# Side-chain replacements in a nanobody modeled against a DipZ domain

A phenylalanine on a β-strand, with arginines close by, marks the site considered here on the DipZ thioredoxin-like C-terminal domain-containing protein from Actinomycetota. All structures and effects on binding are computed, and none has been tested by experiment.

Target: MPLNGFALDGVWRVADESATARGGSALEAHFQARRVFLVLSSKGNRRRAVRVLLDGRPVSAAEAGADVRDGRLEVAAQRLYRLVSLPEVEDRTLRLELPPDVTGYAFTFG

Starting nanobody (VHH): QVQLVESGGGLVQAGGSLRLSCAASGSTLGNSIVGWYRQAPGKQRELVAAILGPDSTVYADSVKGRFTLSRDNAKNTVYLQMNSLKPEDTAVYYCNVEDEPSYWGQGTQVTVSS

Numbering is sequential along each chain and follows no antibody scheme. In the starting model, Ile33 of the binder's CDR1 loop rests on target Phe37 and Thr108, and the backbone of CDR2 Leu52 hydrogen-bonds to Thr108. CDR3 Glu100 forms a salt bridge with target Arg34, while framework Tyr37, Gln44 and Leu47 lie along target Ala77 to Arg79. Every replacement is in the binder, and each mutant is compared with the working design, the best obtained up to that point.

## Ile33 to Phe, Asp99 to Ser

Ile33 to Phe with Asp99 to Ser is predicted to weaken binding greatly. Beforehand, Ile33 lies against target Phe37 and Thr108, and Asp99 in CDR3 grazes target Arg35. The mutant yields no reliable pose, so neither replacement can be singled out. The starting sequence remains the working design.

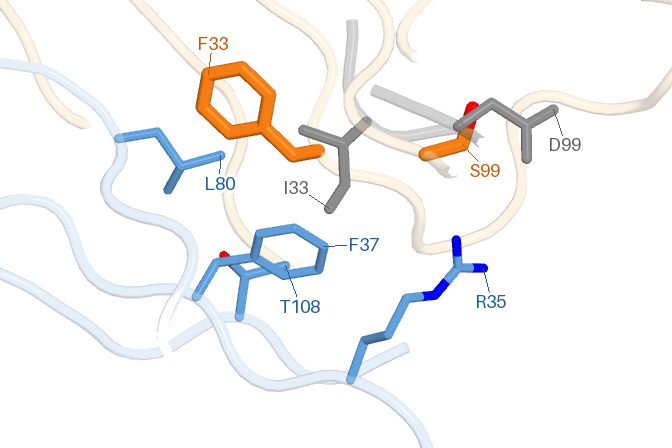
Ile33 to Phe and Asp99 to Ser, with old side chains in gray, new ones in orange, and target Arg35, Phe37, Leu80 and Thr108 in blue. Dashes in these pictures mark polar contacts in a single prediction; the text goes by what most predictions agree on, which may be fewer bonds.

## Gly30 to Ser, Gly53 to Ser, Ser56 to Tyr

The binder bearing Gly30 to Ser, Gly53 to Ser and Ser56 to Tyr is expected to engage the target about as tightly as the working design. Positions 30 (CDR1) and 53 (CDR2) make no lasting contact before or after. The larger Tyr56 reaches target Ala106 from CDR2, and binder Glu98 gains a salt bridge with target Arg82. These additions bring no evident benefit, and the mutant is set aside.

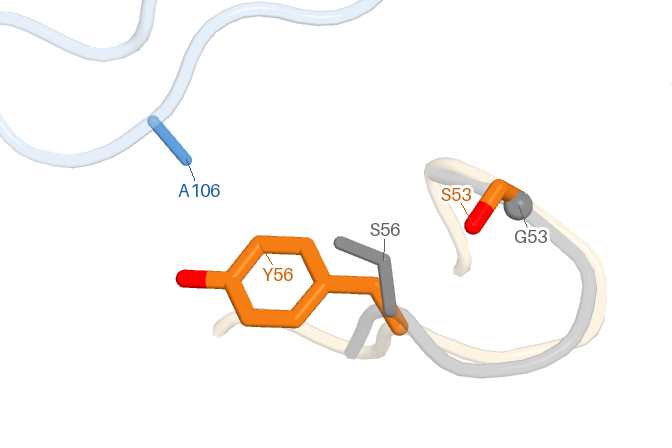
Ser56 to Tyr and Gly53 to Ser, shown with target Ala106.

## Gly53 to Asp, Val58 to Trp

For Gly53 to Asp with Val58 to Trp, the prediction is strongly enhanced binding. In CDR2, Val58 only brushes target Val39, whereas Trp58 lies against Val39, Gln78 and Tyr105. Its broad indole ring plausibly covers surface that valine cannot reach. Asp53 comes just within range of target Thr108, and binder Glu100 adds a salt bridge with target Arg35, although binder Asp61 loses its hydrogen bonds to target Gln78 and Tyr105. The contacts suggest a role for tryptophan without isolating it. Both replacements enter the working design.

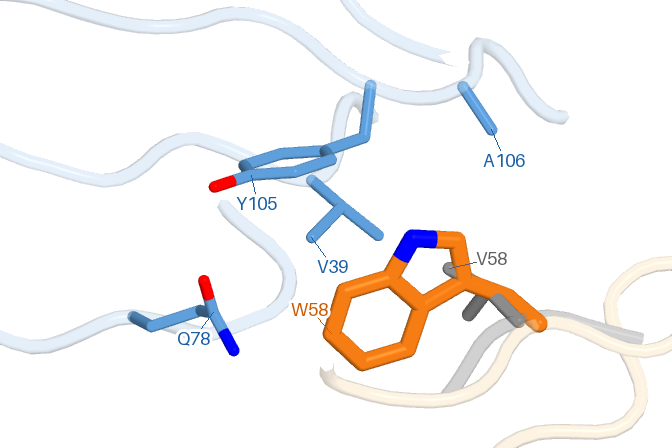
Val58 to Trp, shown with target Val39, Gln78, Tyr105 and Ala106.

## Ile33 to Tyr, Asp55 to Gly, Ser56 to Arg

Ile33 to Tyr, Asp55 to Gly and Ser56 to Arg together leave the binder's predicted hold tighter. Ile33 by now touches target Phe37, Leu80 and Thr108, while Tyr33 rests on Leu80 alone. Position 55 in CDR2 stays out of contact, but the long Arg56 side chain hydrogen-bonds to the backbone of target Phe107, which serine does not.

Further hydrogen bonds join binder Tyr37 to the target Leu80 backbone, binder Asp53 to target Thr108, and binder Ser102 to target Arg82. The gain may therefore reflect better seating of the whole face. All three replacements are carried forward.

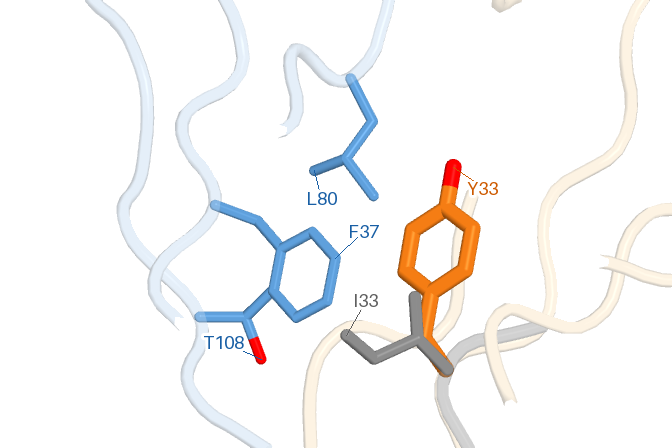
Ile33 to Tyr, shown with target Phe37, Leu80 and Thr108.

## Tyr33 to Val, Leu52 to Ile, Asp99 to Gln

The mutant combining Tyr33 to Val, Leu52 to Ile and Asp99 to Gln is computed to be a severely impaired binder. Val33 contacts target Phe37 in place of Leu80, and Gln99 keeps the backbone hydrogen bond that Asp99 makes to target Arg35. Ile52 merely skims target Val39, Leu80 and Ala106, and binder positions 52 and 53 both lose their hydrogen bonds to target Thr108. Branching close to the backbone at position 52 may displace CDR2. The working design is retained.

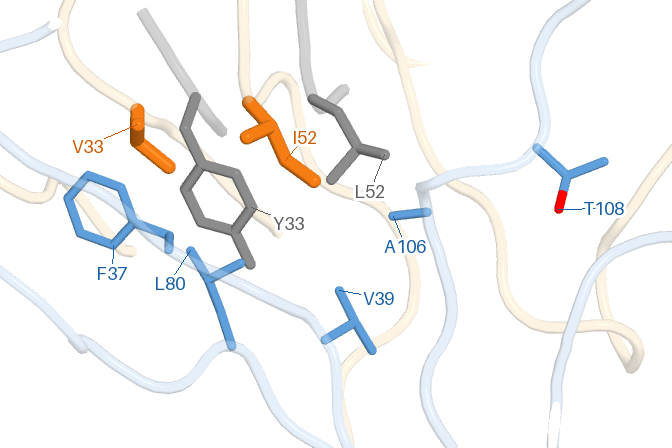
Leu52 to Ile and Tyr33 to Val, shown with target Phe37, Val39, Leu80, Ala106 and Thr108.

## Tyr33 to Ala, Asp99 to Leu

The mutant with Tyr33 to Ala and Asp99 to Leu is predicted to bind far less avidly than the working design. Alanine scarcely reaches target Leu80 and Thr108, and Leu99 loses the backbone bond to target Arg35. Binder Asp53, Arg56 and Ser102 also give up their hydrogen bonds. Reduced packing and a nonpolar side chain beside arginine could each contribute. Neither replacement is kept.

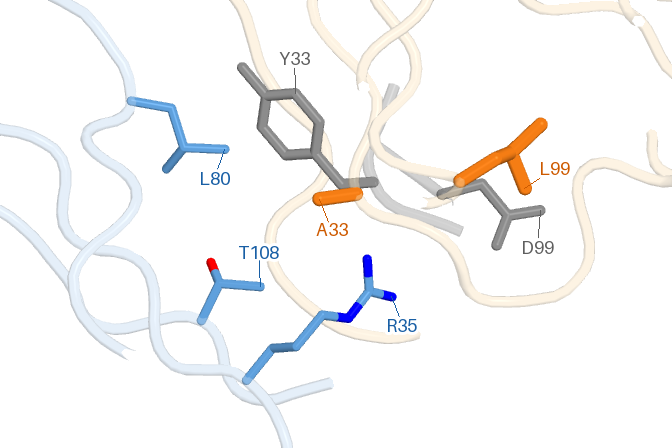
Tyr33 to Ala and Asp99 to Leu, shown with target Arg35, Leu80 and Thr108.

## Tyr33 to Met, Glu100 to Phe, Ser102 to His

Tyr33 to Met, Glu100 to Phe and Ser102 to His are together expected to weaken binding sharply. Met33 settles on target Phe37 and Thr108 instead of Leu80. In CDR3, uncharged Phe100 makes no lasting contact where glutamate pairs with target Arg34 and Arg35, and His102 trades the hydrogen bond to target Arg82 for a glancing touch. Loss of charge pairing is a plausible cause, and the mutant is discarded.

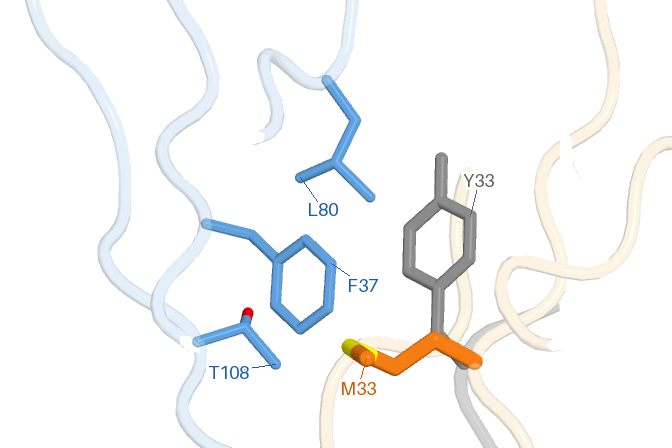
Tyr33 to Met, shown with target Phe37, Leu80 and Thr108.

## Glu100 to Ile, Ser102 to Arg

With Glu100 to Ile and Ser102 to Arg, the binder is modeled to engage the target far less tightly, and no dependable pose emerges. The replacements remove the carboxylate facing target Arg34 and Arg35 and put a positive charge where serine bonds to target Arg82. Both presumably suit this basic surface poorly. The working design stands.

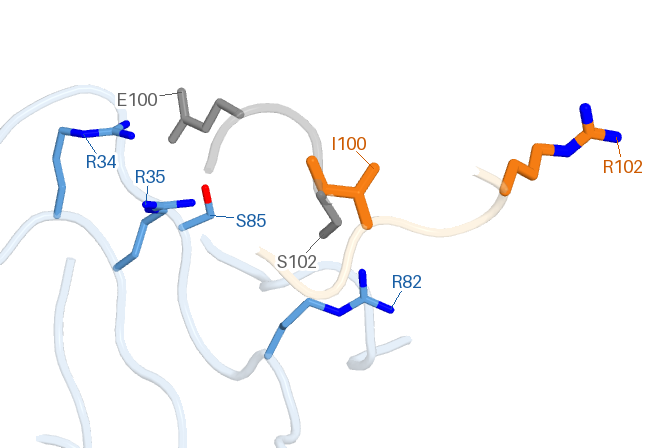
Glu100 to Ile and Ser102 to Arg, superposed on the earlier pose, with target Arg34, Arg35, Arg82 and Ser85.

## Tyr33 to Thr, Asp99 to Gln

For Tyr33 to Thr with Asp99 to Gln, the prediction is little change in binding. Thr33 leaves target Leu80 to pack against and hydrogen-bond with Thr108, perhaps compensating for the missing ring. Gln99 preserves the backbone bond to target Arg35, while binder Ser102 releases target Arg82. Glutamine is thus tolerated at position 99 here, which suggests that the earlier Gln99 mutant suffers from Val33 or Ile52. The replacements are not adopted.

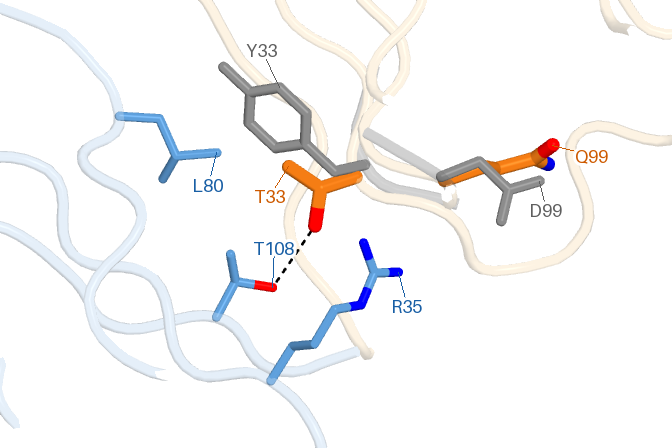
Tyr33 to Thr and Asp99 to Gln, shown with target Arg35, Leu80 and Thr108.

## Tyr33 to Gln, Asp53 to Glu, Glu98 to Ser

Tyr33 to Gln, Asp53 to Glu and Glu98 to Ser leave the predicted hold much looser. Gln33 touches target Phe37, Leu80 and Thr108 and bonds to the Phe109 backbone. However, the longer Glu53 loses the hydrogen bond to Thr108, and the short Ser98 in CDR3 only grazes Phe37, on which glutamate rests. Binder Glu100 also loses its salt bridge with target Arg34, although binder Asp99 gains one with Arg35. The losses apparently outweigh the gains, and the mutant is dropped.

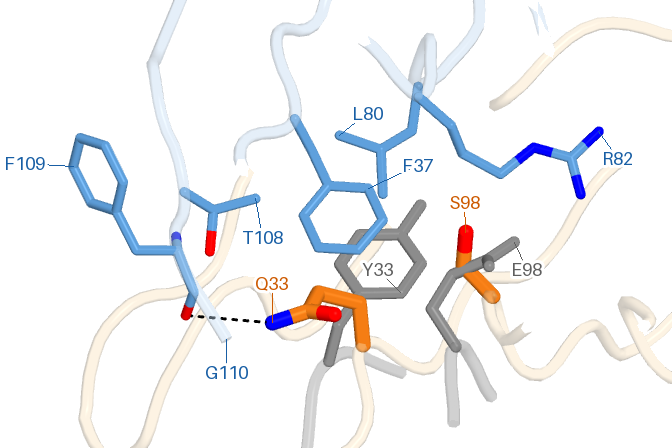
Tyr33 to Gln and Glu98 to Ser, shown with target Phe37, Leu80, Arg82, Thr108 and Phe109.

## Ser32 to Leu, Asp53 to Thr, Trp58 to Phe

The mutant carrying Ser32 to Leu, Asp53 to Thr and Trp58 to Phe is computed to be an impaired binder. Position 32 in CDR1 remains out of contact, and Phe58 meets the same target residues as tryptophan, though with a smaller ring. Thr53 bonds to the target Phe109 backbone instead of Thr108. Binder Leu52 loses its backbone bond to Thr108, and binder Glu98 leaves target Phe37. Either the smaller ring or these shifts may be responsible. The working design is unchanged.

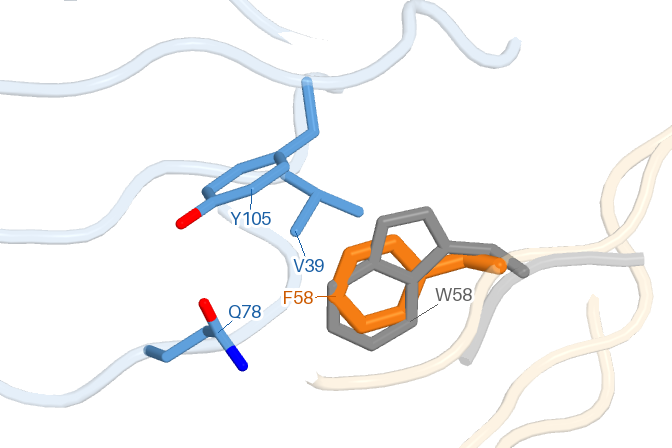
Trp58 to Phe, shown with target Val39, Gln78 and Tyr105.

## Arg56 to Val, Glu98 to Trp

The mutant with Arg56 to Val and Glu98 to Trp is expected to bind much less avidly. The pose shifts: Val56 lies on target Phe37, without arginine's bond to the Phe107 backbone, and Trp98 moves from Phe37 to target Asp67, Arg79 and Tyr81. Binder Tyr37 loses its contacts with target Arg79 and Leu80, and binder Gln44 no longer packs against target Ala77. The bulky indole may not fit the original arrangement. Neither replacement is retained.

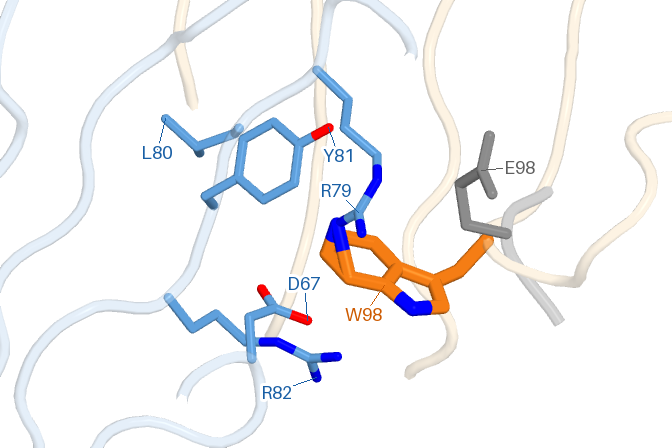
Glu98 to Trp, with the old binder superposed on the new pose and target Asp67, Arg79, Leu80, Tyr81 and Arg82 shown.

## Tyr33 to Phe, Asp53 to Val

Tyr33 to Phe with Asp53 to Val is predicted to leave binding essentially unchanged. Phe33 rests on target Leu80 as tyrosine does, suggesting that the hydroxyl is dispensable. Val53 cannot form aspartate's hydrogen bond to target Thr108, binder Ser102 releases target Arg82, and binder Glu98 moves from target Phe37 to Leu80. None of these lost contacts appears essential. The working design is kept.

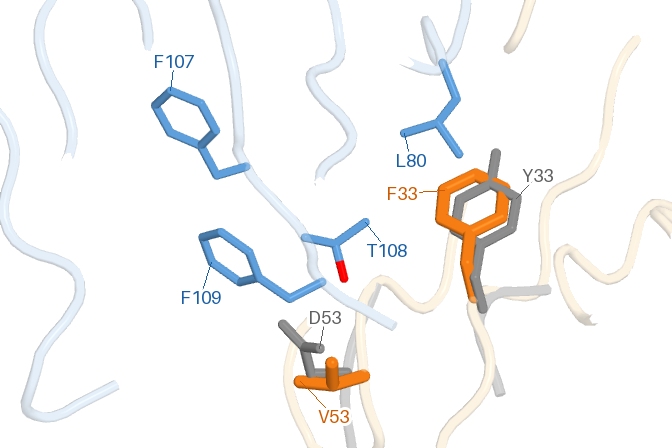
Tyr33 to Phe and Asp53 to Val, shown with target Leu80, Phe107, Thr108 and Phe109.

## Tyr33 to Leu, Asp53 to Thr, Glu98 to Gln

The binder bearing Tyr33 to Leu, Asp53 to Thr and Glu98 to Gln is modeled to engage the target far less tightly. Leu33 moves from target Leu80 to Phe37 and Thr108, and Thr53 loses contact. Gln98 still touches Phe37 and adds Leu80 and Arg82, but lacks a charge to complement the arginine. Hydrogen bonds involving binder Tyr37, Leu52 and Asp99 disappear, which suggests poorer seating despite the added packing. The mutant is set aside.

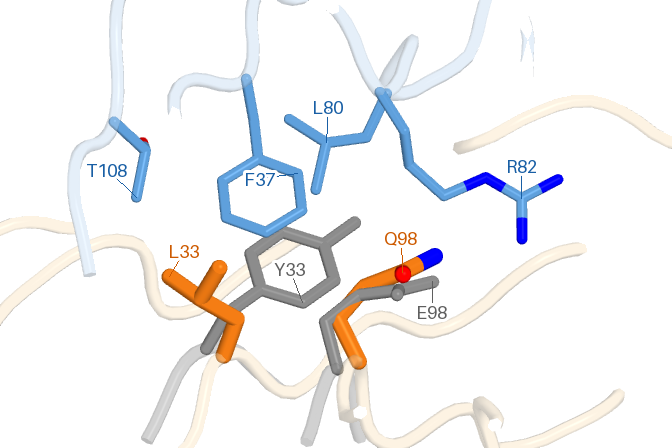
Glu98 to Gln and Tyr33 to Leu, shown with target Phe37, Leu80, Arg82 and Thr108.

## Arg56 to Leu, Asp99 to Leu

For Arg56 to Leu with Asp99 to Leu, the prediction is greatly reduced binding, with no trustworthy pose. A leucine side chain cannot reproduce the Arg56 hydrogen bond to the target Phe107 backbone, and Leu99 again replaces a polar residue beside target Arg35. Their separate effects are unresolved, and neither is carried forward.

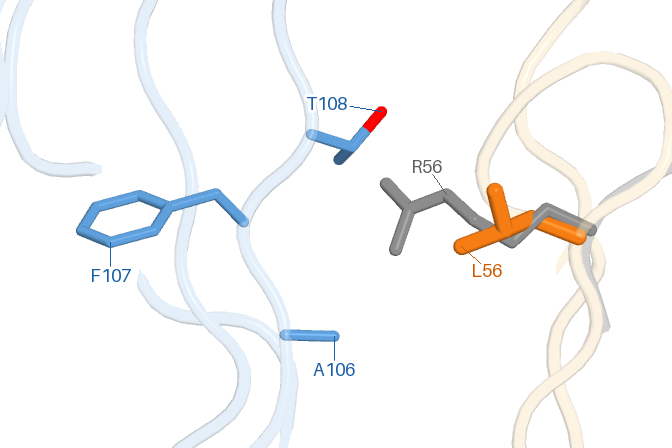
Arg56 to Leu, superposed on the earlier pose, with target Ala106, Phe107 and Thr108.

## Asp53 to Leu, Glu100 to Gln, Ser102 to Glu

Asp53 to Leu, Glu100 to Gln and Ser102 to Glu leave the computed hold far looser, and the pose is uncertain. Leu53 removes the polar group facing target Thr108. Gln100 keeps the shape of glutamate but cannot form salt bridges with target Arg34 and Arg35. A new acid at position 102, where serine meets target Arg82, does not rescue the mutant, so the placement of charge may matter. The working design remains.

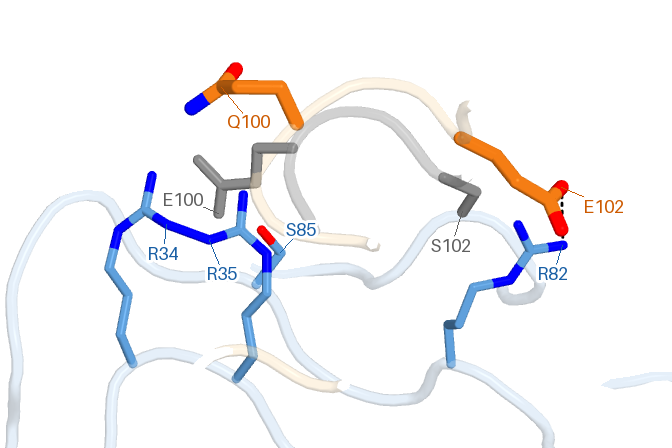
Glu100 to Gln and Ser102 to Glu, shown with target Arg34, Arg35, Arg82 and Ser85.

## Tyr33 to Met, Leu52 to Thr, Glu98 to Val

The mutant combining Tyr33 to Met, Leu52 to Thr and Glu98 to Val is predicted to be a severely impaired binder. The original residues contact target Leu80, Thr108 and Phe37, respectively. Shorter, β-branched side chains at positions 52 and 98 may fit poorly, but without a credible pose the cause stays open. The replacements are rejected.

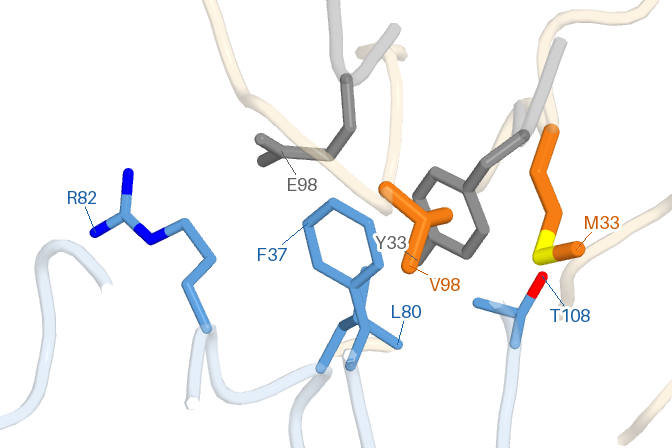
Glu98 to Val and Tyr33 to Met, superposed on the earlier pose, with target Phe37, Leu80, Arg82 and Thr108.

## The resulting design

The best design overall carries Ile33 to Tyr, Gly53 to Asp, Asp55 to Gly, Ser56 to Arg and Val58 to Trp. It is predicted to bind far better than the starting nanobody, and its interface is modeled with confidence.

Final sequence: QVQLVESGGGLVQAGGSLRLSCAASGSTLGNSYVGWYRQAPGKQRELVAAILDPGRTWYADSVKGRFTLSRDNAKNTVYLQMNSLKPEDTAVYYCNVEDEPSYWGQGTQVTVSS

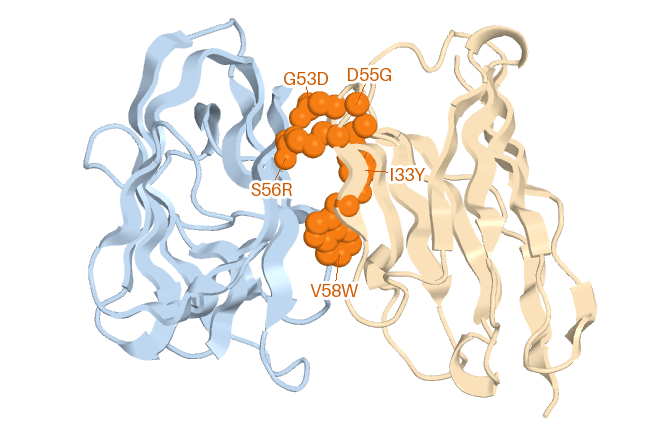
The final complex, with the target in pale blue, the binder in pale orange, and side chains that differ from the start as orange spheres.

## What the predictions favor

The predictions favor a large aromatic residue, preferably tryptophan, at binder position 58 over target Val39, Gln78 and Tyr105, and glutamate at position 100 facing target Arg34 and Arg35. They also favor keeping Leu52 beside target Thr108, Arg56 within reach of the target Phe107 backbone, and Glu98 near target Phe37. Framework Tyr37, Gln44 and Leu47 line target Ala77 to Leu80, and Lys64 pairs with target Glu17, though none of these is varied.

Binder position 33 accepts tyrosine or phenylalanine on target Leu80, or threonine bonded to Thr108, depending on the accompanying residues. Position 53 tolerates aspartate or valine, and position 99 aspartate or glutamine. A small serine suits position 102, although its hydrogen bond appears dispensable.

The models argue against removing the charge at position 98 or 100, placing leucine at 99 or an aliphatic residue at 56, and introducing β-branching at 52. Because every mutant combines replacements, these preferences are inferences. Throughout, extra packing does little for predicted binding when the salt bridges and backbone hydrogen bonds that seat the nanobody are lost.